Engineer: The target is bS16, a protein of the small ribosomal subunit in bacteria. Its sequence, possibly one domain of the full protein, is: MVKIKLRRMGKKKEPSFRLIVIDGRKQPKSSYIESLGYYNPRSEKENLSVDMERLEYWLRNGAQPTESVKNLINKLKSKEVTQ
The starting binder is an antibody Fv, a VH and a VL: VH: QVQLQQSGAELVKPGASVKLSCKASGYTFTRYNIYWVKQRPGQGLEWIGEIATNRGTTNFNEKFKSKATLTVDKSSSTAYMQLSSLTSEDSAVYYCTRGWTLDYWGQGTLVTVSA VL: DIQMTQSPASLSVSVGETVTITCRASENIHKSLAWYQQKQGKSPQLLVYAANTLADGVPSRFSGSGSGTQYSLKINSLQSEDFGSYYCQHYYRGSMTFGGGTKLEIK

The predicted pose of the binder on its target:
Amino acid sequence: MVKIKLRRMGKKKEPSFRLIVIDGRKQPKSSYIESLGYYNPRSEKENLSVDMERLEYWLRNGAQPTESVKNLINKLKSKEVTQ
Amino acid sequence: QVQLQQSGAELVKPGASVKLSCKASGYTFTRYNIYWVKQRPGQGLEWIGEIATNRGTTNFNEKFKSKATLTVDKSSSTAYMQLSSLTSEDSAVYYCTRGWTLDYWGQGTLVTVSA
Amino acid sequence: DIQMTQSPASLSVSVGETVTITCRASENIHKSLAWYQQKQGKSPQLLVYAANTLADGVPSRFSGSGSGTQYSLKINSLQSEDFGSYYCQHYYRGSMTFGGGTKLEIK
């Protein structure tokens, strides 16, 4: 089962996340299939960068987003509305 | 705010072609694919095809491959659909919509094919 | 092509009732399913995607469920603004197919 996850990358006090596509049966730190972008929640500018075309491709091909990724997708849609 | 503004109604004769436009605003145009959907009067929804606004690549419902041509103009944030060899079966409202979830829809363009 | 069978075709209900609309796909679509509402004379609007994820701004009385080939949209405590047509739609792989629609009428 292919999943779309946020993988923690940053330091303890400055967390950052990579949005990744991974085989859901592999161990947490194993290699991923594709990186779709970043989420840096403490950054004031450009704290969220996602390749929407690649995200769409994987979602249409049966990749399962985690709850945190679903929330991120809705945040992206909401942010675009307010621009 | 996100908006997809479609071109006005068209009255055309059988055998002609028509080119419909869909101007996007309120978001980064190249970030989302544009999808086109047909709805005949009193009928349901039918997917025509999609275009990747960044790359220009297309994907069609097989039924519409020879009927529709999809293009984009990145500089004006506008997607286009040309319908060729029109028949009465092409009389419908045509929507453009954004992203794989179809989260924003244009107002629709009525095409009427009449002798 | 993946066929989408939506039922019922129409439904007449009172405000305050709970309704369930179903869709069956001809093959496994892996939760790649969305629901749309279309009010008379208006464009469709997204309610649910990924089978059970509410779009932003959609009231919590709407919920989606299902997996594999069987999917449902539930509307709890129906409001007067909920009447209209409802469509399911798969977006699995290289195609999209809409269900035939459900016309929801207020008694």
């Amino acid at each position: 089962m292919v999943k779309i996850k946020l993988r923690r990358m940053g330091k303890k006090k400055e967390p950052s996340f990579r949005l990744i596509v991974i085989d859901g049966r592999k161990q947490p730190k194993s290699s991923y299939i594709e990186s779709l972008g970043y989420y840096n929640p403490r950054s004031e500018k450009e704290n969220l960068s996602v390749d929407m075309e690649r995200l769409e491709y994987w979602l249409r091909n049966g990749a399962q987003p985690t709850e945190s990724v679903k929330n991120l997708i809705n945040k992206l849609k909401s942010k675009e509305v307010t621009q | 705010q996100v908006q997809l503004q479609q071109s006005g109604a068209e009255l055309v004769k059988p055998g002609a072609s028509v080119k419909l436009s869909c101007k996007a605003s309120g978001y980064t145009f190249t970030r989302y694919n544009i999808y086109w959907v047909k709805q005949r009067p009193g009928q349901g929804l039918e997917w025509i095809g999609e275009i990747a606004t960044n790359r220009g690549t297309t994907n069609f419902n097989e039924k519409f491959k020879s009927k529709a041509t999809l293009t984009v103009d990145k500089s004006s944030s506008t997607a286009y659909m040309q319908l060729s060899s029109l028949t009465s079966e092409d009389s419908a409202v045509y929507y453009c919509t954004r992203g794989w979830t179809l989260d924003y829809w244009g107002q629709g363009t009525l095409v009427t094919v009449s002798a | 092509d993946i066929q989408m069978t939506q039922s019922p075709a129409s439904l007449s209900v009172s405000v305050g009732e709970t309704v369930t609309i179903t869709c069956r796909a001809s093959e496994n679509i892996h939760k790649s399913l969305a629901w749309y509402q279309q009010k008379q004379g208006k464009s469709p609007q997204l309610l649910v995607y990924a089978a059970n994820t509410l779009a932003d701004g959609v009231p919590s009385r709407f919920s989606g469920s299902g997996s594999g080939t069987q999917y449902s949209l539930k509307i709890n405590s129906l409001q007067s603004e909920d009447f209209g047509s409802y469509y399911c739609q798969h977006y699995y792989r290289g195609s999209m197919t809409f269900g035939g629609g459900t016309k929801l009428e207020i008694k």

Analyst: Residues are numbered sequentially along each chain as shown. H: and L: mark the binder's heavy and light chains, and a residue without a prefix belongs to the target. All structures and binding effects here are computed; none has been measured.

Engineer: What does the site look like?

Analyst: It is mostly helical, running from M52 to R60 and from K70 to T82 near the C-terminus, with G62 and Q64 in a loop between. Acidic E53, E56 and E80 sit among basic R60, K70 and K77, with greasy M52, L59 and I73 between them. In the starting model, H:W100 packs on E56, L59 and R60, H:D103 forms a salt bridge with K77, H:R55 forms one with E53, and the light chain meets R60 largely through backbone hydrogen bonds.

Engineer: I'd like to know whether H:T28K, in CDR-H1, is expected to keep, gain or lose binding.

Analyst: Likely to keep it, so the starting design remains the running best. H:T28 only grazes E80, and the lysine only grazes V81. A new charge probably matters little where contact is this slight.

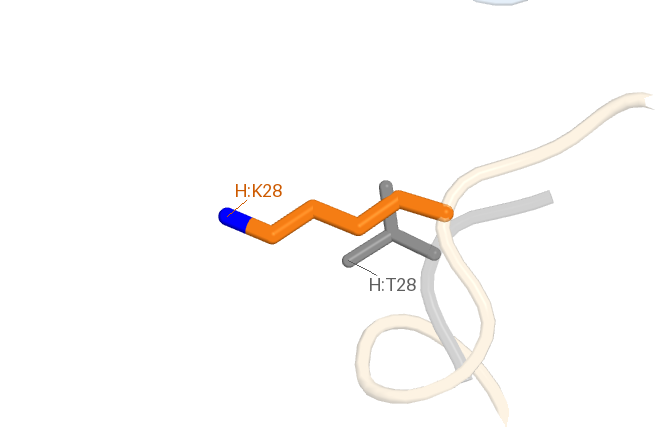
Close-up of H:T28K, with the old side chain in gray and the new one in orange; no target residue is close enough to be drawn in blue. Dashes in these pictures mark polar contacts in a single prediction; the text goes by what most predictions agree on, which may be fewer bonds.

Engineer: I'm worried H:T28V, at the same position, might wreck binding. Should I be?

Analyst: No, it is predicted to leave binding alone, and the running best is unchanged. Valine lightly touches E80 and T82, much as threonine touches E80. Charged or greasy, the side chain here seems to sit at the margin.

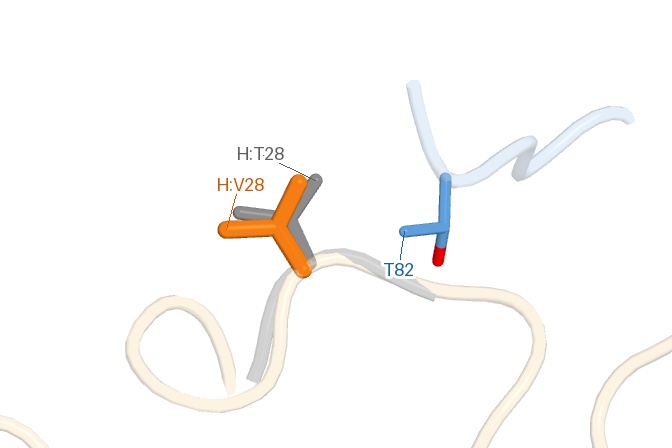
Close-up of H:T28V near target residue T82.

Engineer: H:W100L, in CDR-H3: keep or toss, binding-wise?

Analyst: Toss; binding is predicted to worsen. H:W100 lies over E56, L59 and R60, while the leucine variant gives no pose reliable enough to compare. Leucine is smaller and not aromatic, so it probably cannot cover the same mixed surface.

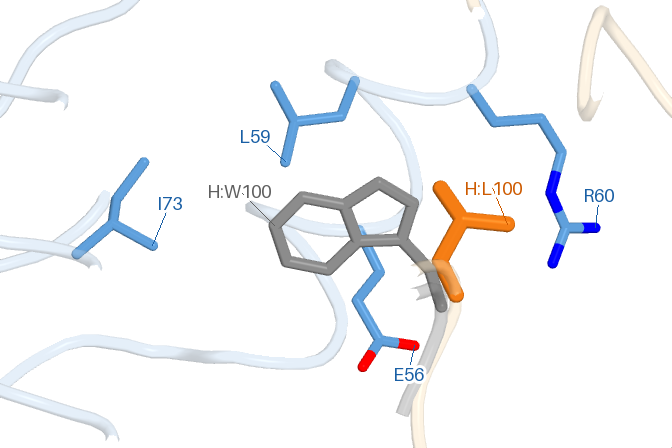
Close-up of H:W100L with target residues E56, L59, R60 and I73.

Engineer: Would ordering H:N33F, in CDR-H1, give me a better binder than I have now?

Analyst: Yes, a better binder by prediction, and it becomes the running best. H:N33 has only glancing contact with E53 and E56. H:F33 packs against both, and its backbone hydrogen-bonds to E56. Nearby, H:Y35 now packs on R60, and H:E50 no longer crowds the like-charged E56. Some light-chain contacts go, including L:Y49 packing on I73. The larger aromatic surface is a plausible source of the gain.

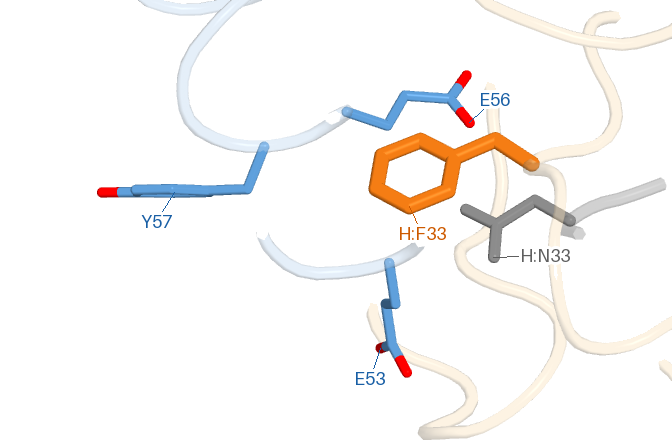
Close-up of H:N33F with target residues E53, E56 and Y57.

Engineer: Would L:S32D, in CDR-L1, bind the target better or worse than the running best?

Analyst: Worse than the running best, and by a large predicted margin. L:S32 has just a slight contact with Q64, so the old contacts give little warning. The aspartate variant yields no trustworthy pose, which leaves the cause open.

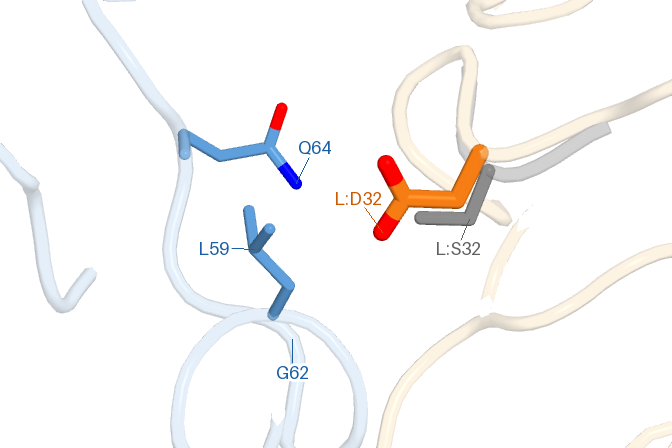
Close-up of L:S32D, the variant laid onto the earlier design's pose, with target residues L59, G62 and Q64.

Engineer: Is the L:R93I candidate, in CDR-L3, expected to keep, gain or lose binding?

Analyst: Likely to lose binding, so the running best stays. The backbone pairing between position L:93 and R60 survives, so it cannot explain the drop. What changes is the side chain: isoleucine gives up arginine's charge and polarity, which may be the cost.

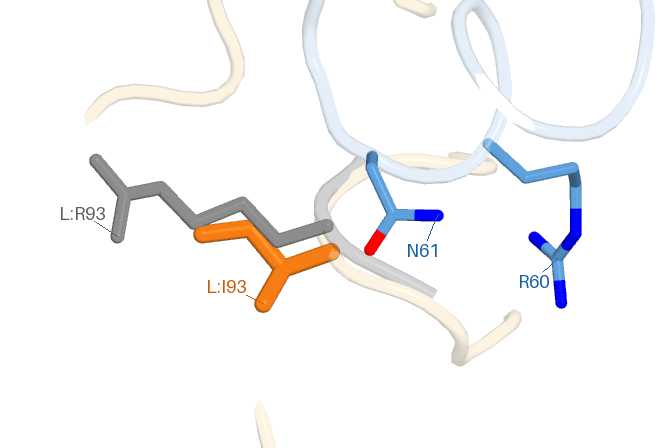
Close-up of L:R93I with target residues R60 and N61.

Engineer: Next door is L:G94D. It places an acid near R60, but I'm worried it might wreck binding. Should I be?

Analyst: Yes, binding is predicted to worsen greatly. L:G94 makes backbone hydrogen bonds with R60; L:D94 loses them and merely grazes that residue. On the heavy chain, H:F33 loses its backbone bond to E56 and H:N54 its hydrogen bond to E53. Opposite charge does not rescue the contact, perhaps because any side chain is an intrusion where glycine has none.

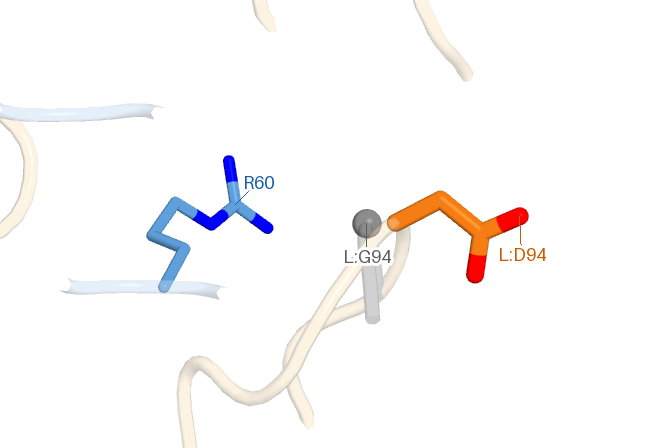
Close-up of L:G94D, the old binder laid onto the new pose, with target residue R60.

Engineer: H:Y35S/H:D103S/L:Y49F, covering CDR-H1, CDR-H3 and the light-chain framework: keep or toss?

Analyst: Toss; the predicted loss is large. H:Y35 gives up its hydrogen bond to E56 and its packing on R60, and H:D103 gives up its salt bridge with K77. Neither serine replaces them. L:F49 packs on I73 and N74 but loses tyrosine's hydrogen bond to N74. The whole pose shifts too, so the damage can't be assigned to one substitution.

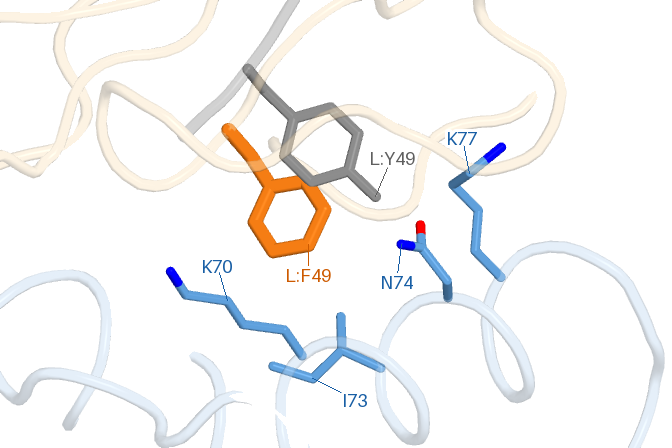
Close-up of L:Y49F, one of the three substitutions, with target residues K70, I73, N74 and K77.

Engineer: Would ordering H:F33Y/H:G56E/L:R93K give me a better binder than I have now?

Analyst: No, an equivalent binder is expected, so H:F33 stays in the running best. H:Y33 still packs on E53 and E56, though the backbone bond to E56 goes. Position H:56 touches nothing before or after, and L:K93 keeps the backbone pairing with R60. The aromatic ring and the positive charge are both preserved, which fits a level result, though offsetting effects are possible.

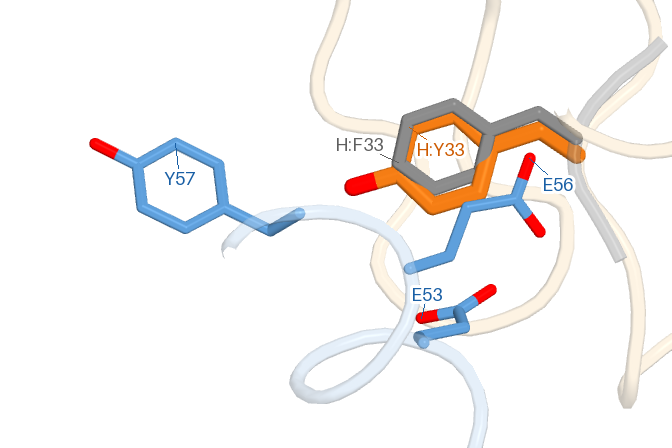
Close-up of H:F33Y with target residues E53, E56 and Y57.

Engineer: Would L:S95D, in CDR-L3, bind better or worse than the running best?

Analyst: Neither; about the same is predicted. The backbone of L:95 hydrogen-bonds to R60 with either residue, while neighbouring L:M96 loses its packing there. The added acid forms no salt bridge with R60 in the model, so its charge seems to earn nothing.

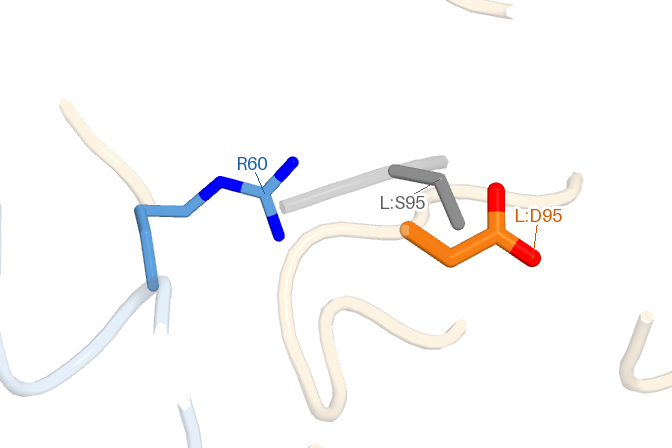
Close-up of L:S95D with target residue R60.

Engineer: I'd like to know whether H:T57N/L:H30F/L:G94W is expected to keep, gain or lose binding.

Analyst: Likely to lose binding; the running best holds. L:W94 packs on Y57, but the backbone hydrogen bonds from L:G94 to R60 disappear. H:N57 only skims E53, and L:F30 keeps the backbone bond to Q64 that L:H30 made. The lost bonds at L:94 are a reasonable suspect, but the three substitutions are not separated.

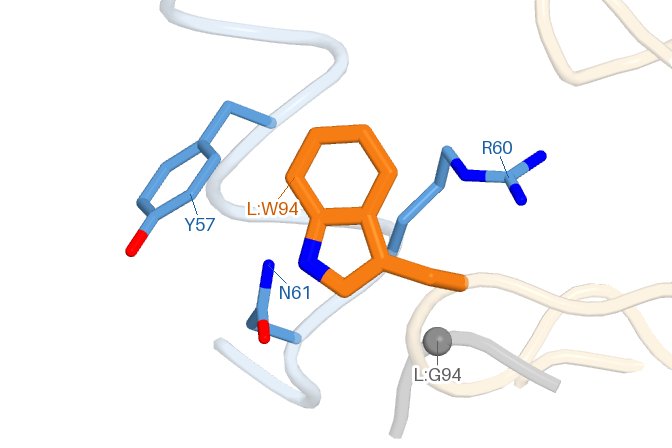
Close-up of L:G94W, one of the three substitutions, with target residues Y57, R60 and N61.

Engineer: I'm worried H:N54K, in CDR-H2, might wreck binding, since it swaps out a hydrogen bond to E53. Should I be?

Analyst: No, it is predicted to enhance it, and the H:N54K candidate becomes the running best, on top of H:N33F. H:K54 packs on E53 instead of hydrogen-bonding to it. Its positive charge probably suits that acid, though the model shows no formal salt bridge. Around it, H:Y32 and H:R98 engage E80 as H:R31 lets go of it, and H:W100 reaches M52.

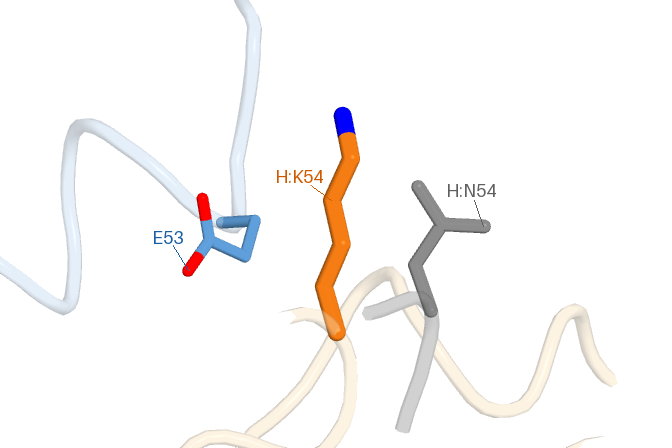
Close-up of H:N54K with target residue E53.

Engineer: L:Y49L, in the light-chain framework: keep or toss?

Analyst: Toss; binding is predicted to worsen. L:Y49 packs on K77, and L:L49 has no steady contact. H:W100 also loses M52, and L:Y91 its backbone bond to R60. Leucine lacks both the aromatic ring and the hydroxyl, a likely reason for the loss.

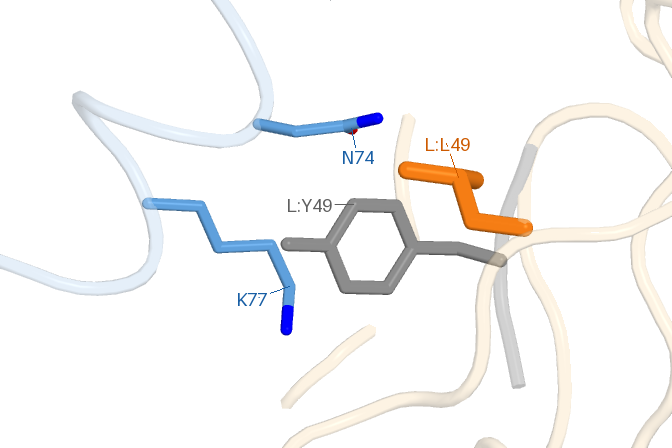
Close-up of L:Y49L with target residues N74 and K77.

Engineer: Would ordering L:R93K by itself give me a better binder than I have now?

Analyst: No, an equivalent one, by prediction. Arginine packs on G62, while lysine only lightly meets R60 and G62. The positive charge is retained, which may be why the swap costs so little.

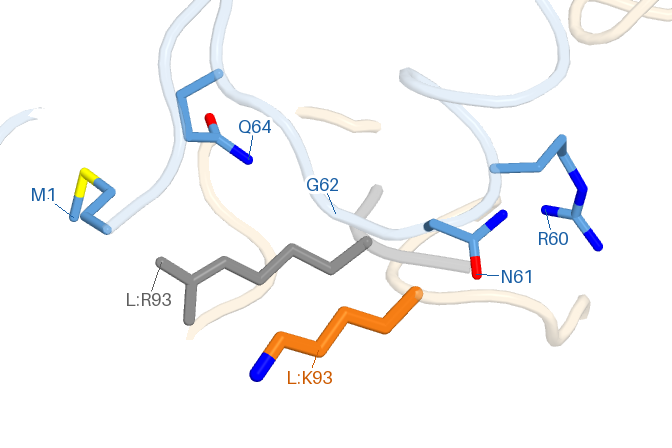
Close-up of L:R93K with target residues M1, R60, N61, G62 and Q64.

Engineer: H:R31K/H:G99S/L:S32D touches CDR-H1, CDR-H3 and CDR-L1. Would it bind better or worse than the running best?

Analyst: Better, by prediction, and all three substitutions carry forward. H:K31 still packs on M52 and adds a salt bridge with E80, in place of a backbone pairing with E53. H:S99 hydrogen-bonds to K77, where glycine only brushed E56. L:D32 forms a salt bridge with K70. These polar and charged matches plausibly help together, but their shares are unknown. L:S32D alone fared far worse in an earlier background, so it may depend on its surroundings.

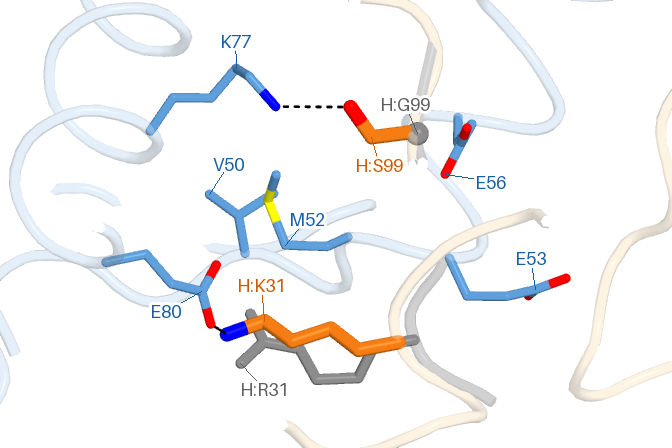
Close-up of H:R31K and H:G99S with target residues V50, M52, E53, E56, K77 and E80.

Engineer: Is H:T101E/L:Y91W/L:R93K expected to keep, gain or lose binding?

Analyst: Likely to keep it, so the running best is unchanged. H:T101 hydrogen-bonds to and packs on K77; H:E101 makes a salt bridge there instead. L:W91 gains a backbone bond to R60, and L:K93 stays a light contact. Against that, H:Y32 loses its bond to E80 and H:W100 its packing on M52. Gains and losses may simply offset.

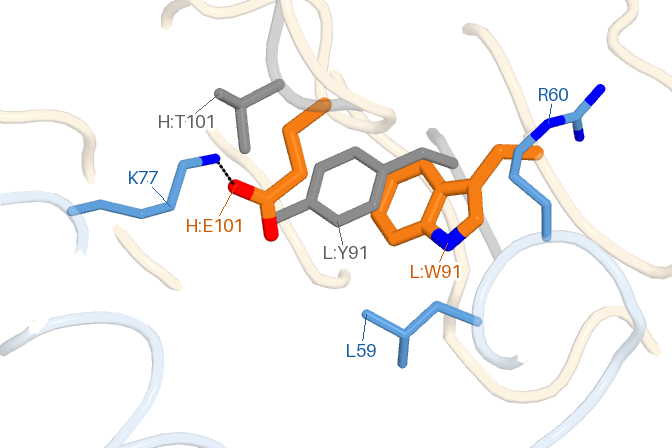
Close-up of H:T101E and L:Y91W with target residues L59, R60 and K77.

Engineer: I'm worried H:F29I/L:Y91W/L:R93K might wreck binding. Should I be?

Analyst: No, it is predicted to leave binding about where it was. Position H:29 has no steady target contact with either residue. L:W91 again gains the backbone bond to R60, while H:T101 loses its packing on K77 and H:F33 its packing on R60. The contacts point both ways and don't single out a cause.

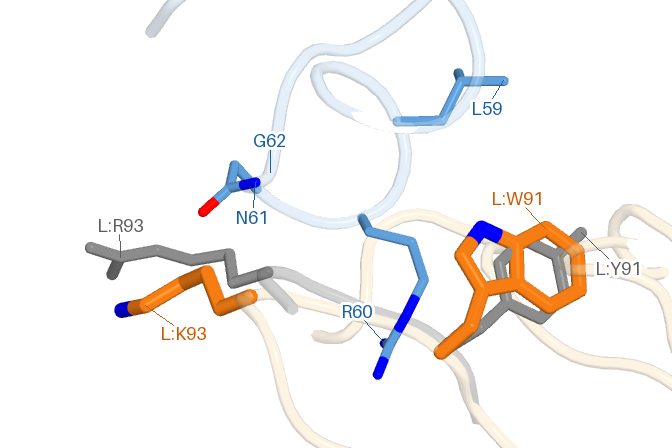
Close-up of L:R93K and L:Y91W, the old binder laid onto the new pose, with target residues L59, R60, N61 and G62.

Engineer: Which candidate is best overall, then?

Analyst: The one carrying H:R31K, H:N33F, H:N54K, H:G99S and L:S32D. It is predicted to bind far better than the start, with a confidently modelled interface: VH: QVQLQQSGAELVKPGASVKLSCKASGYTFTKYFIYWVKQRPGQGLEWIGEIATKRGTTNFNEKFKSKATLTVDKSSSTAYMQLSSLTSEDSAVYYCTRSWTLDYWGQGTLVTVSA VL: DIQMTQSPASLSVSVGETVTITCRASENIHKDLAWYQQKQGKSPQLLVYAANTLADGVPSRFSGSGSGTQYSLKINSLQSEDFGSYYCQHYYRGSMTFGGGTKLEIK

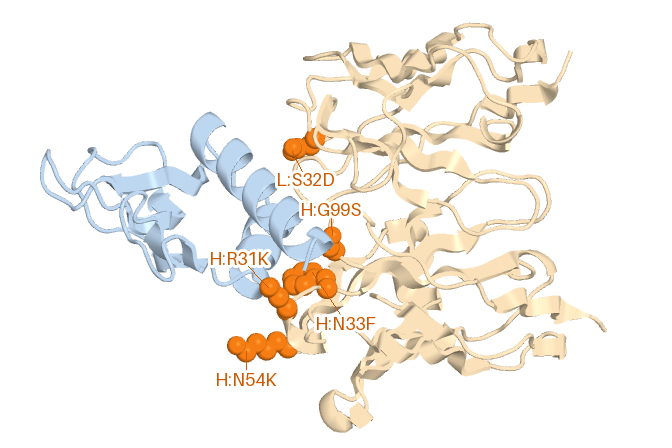
The whole final complex, target in pale blue and binder in pale orange, with the side chains that differ from the start as orange spheres.

Engineer: So what does this target want from a binder?

Analyst: The predictions favor broad aromatic residues over the first helix and charges matched to its neighbours. At H:33, phenylalanine beats asparagine against E53 and E56, and tyrosine holds level in a combination. H:W100 should stay large and aromatic; leucine is predicted to be worse. L:Y49 is best left as tyrosine: leucine costs binding, and phenylalanine appears only within a failing combination.

For charge, a lysine at H:54 suits E53. Lysine at H:31 near E80, serine at H:99 near K77 and aspartate at L:32 near K70 come from one improved combination, so each is a weaker lesson, L:32 above all. H:Y35 and H:D103 look worth keeping for E56, R60 and K77, though they were only removed together.

Keep glycine at L:94, where aspartate does badly and tryptophan sits in a losing combination. Keep arginine or lysine at L:93, and avoid isoleucine. H:28 and L:95 tolerate the changes tried but offer no predicted gain, so effort is better spent where side chains firmly meet the target.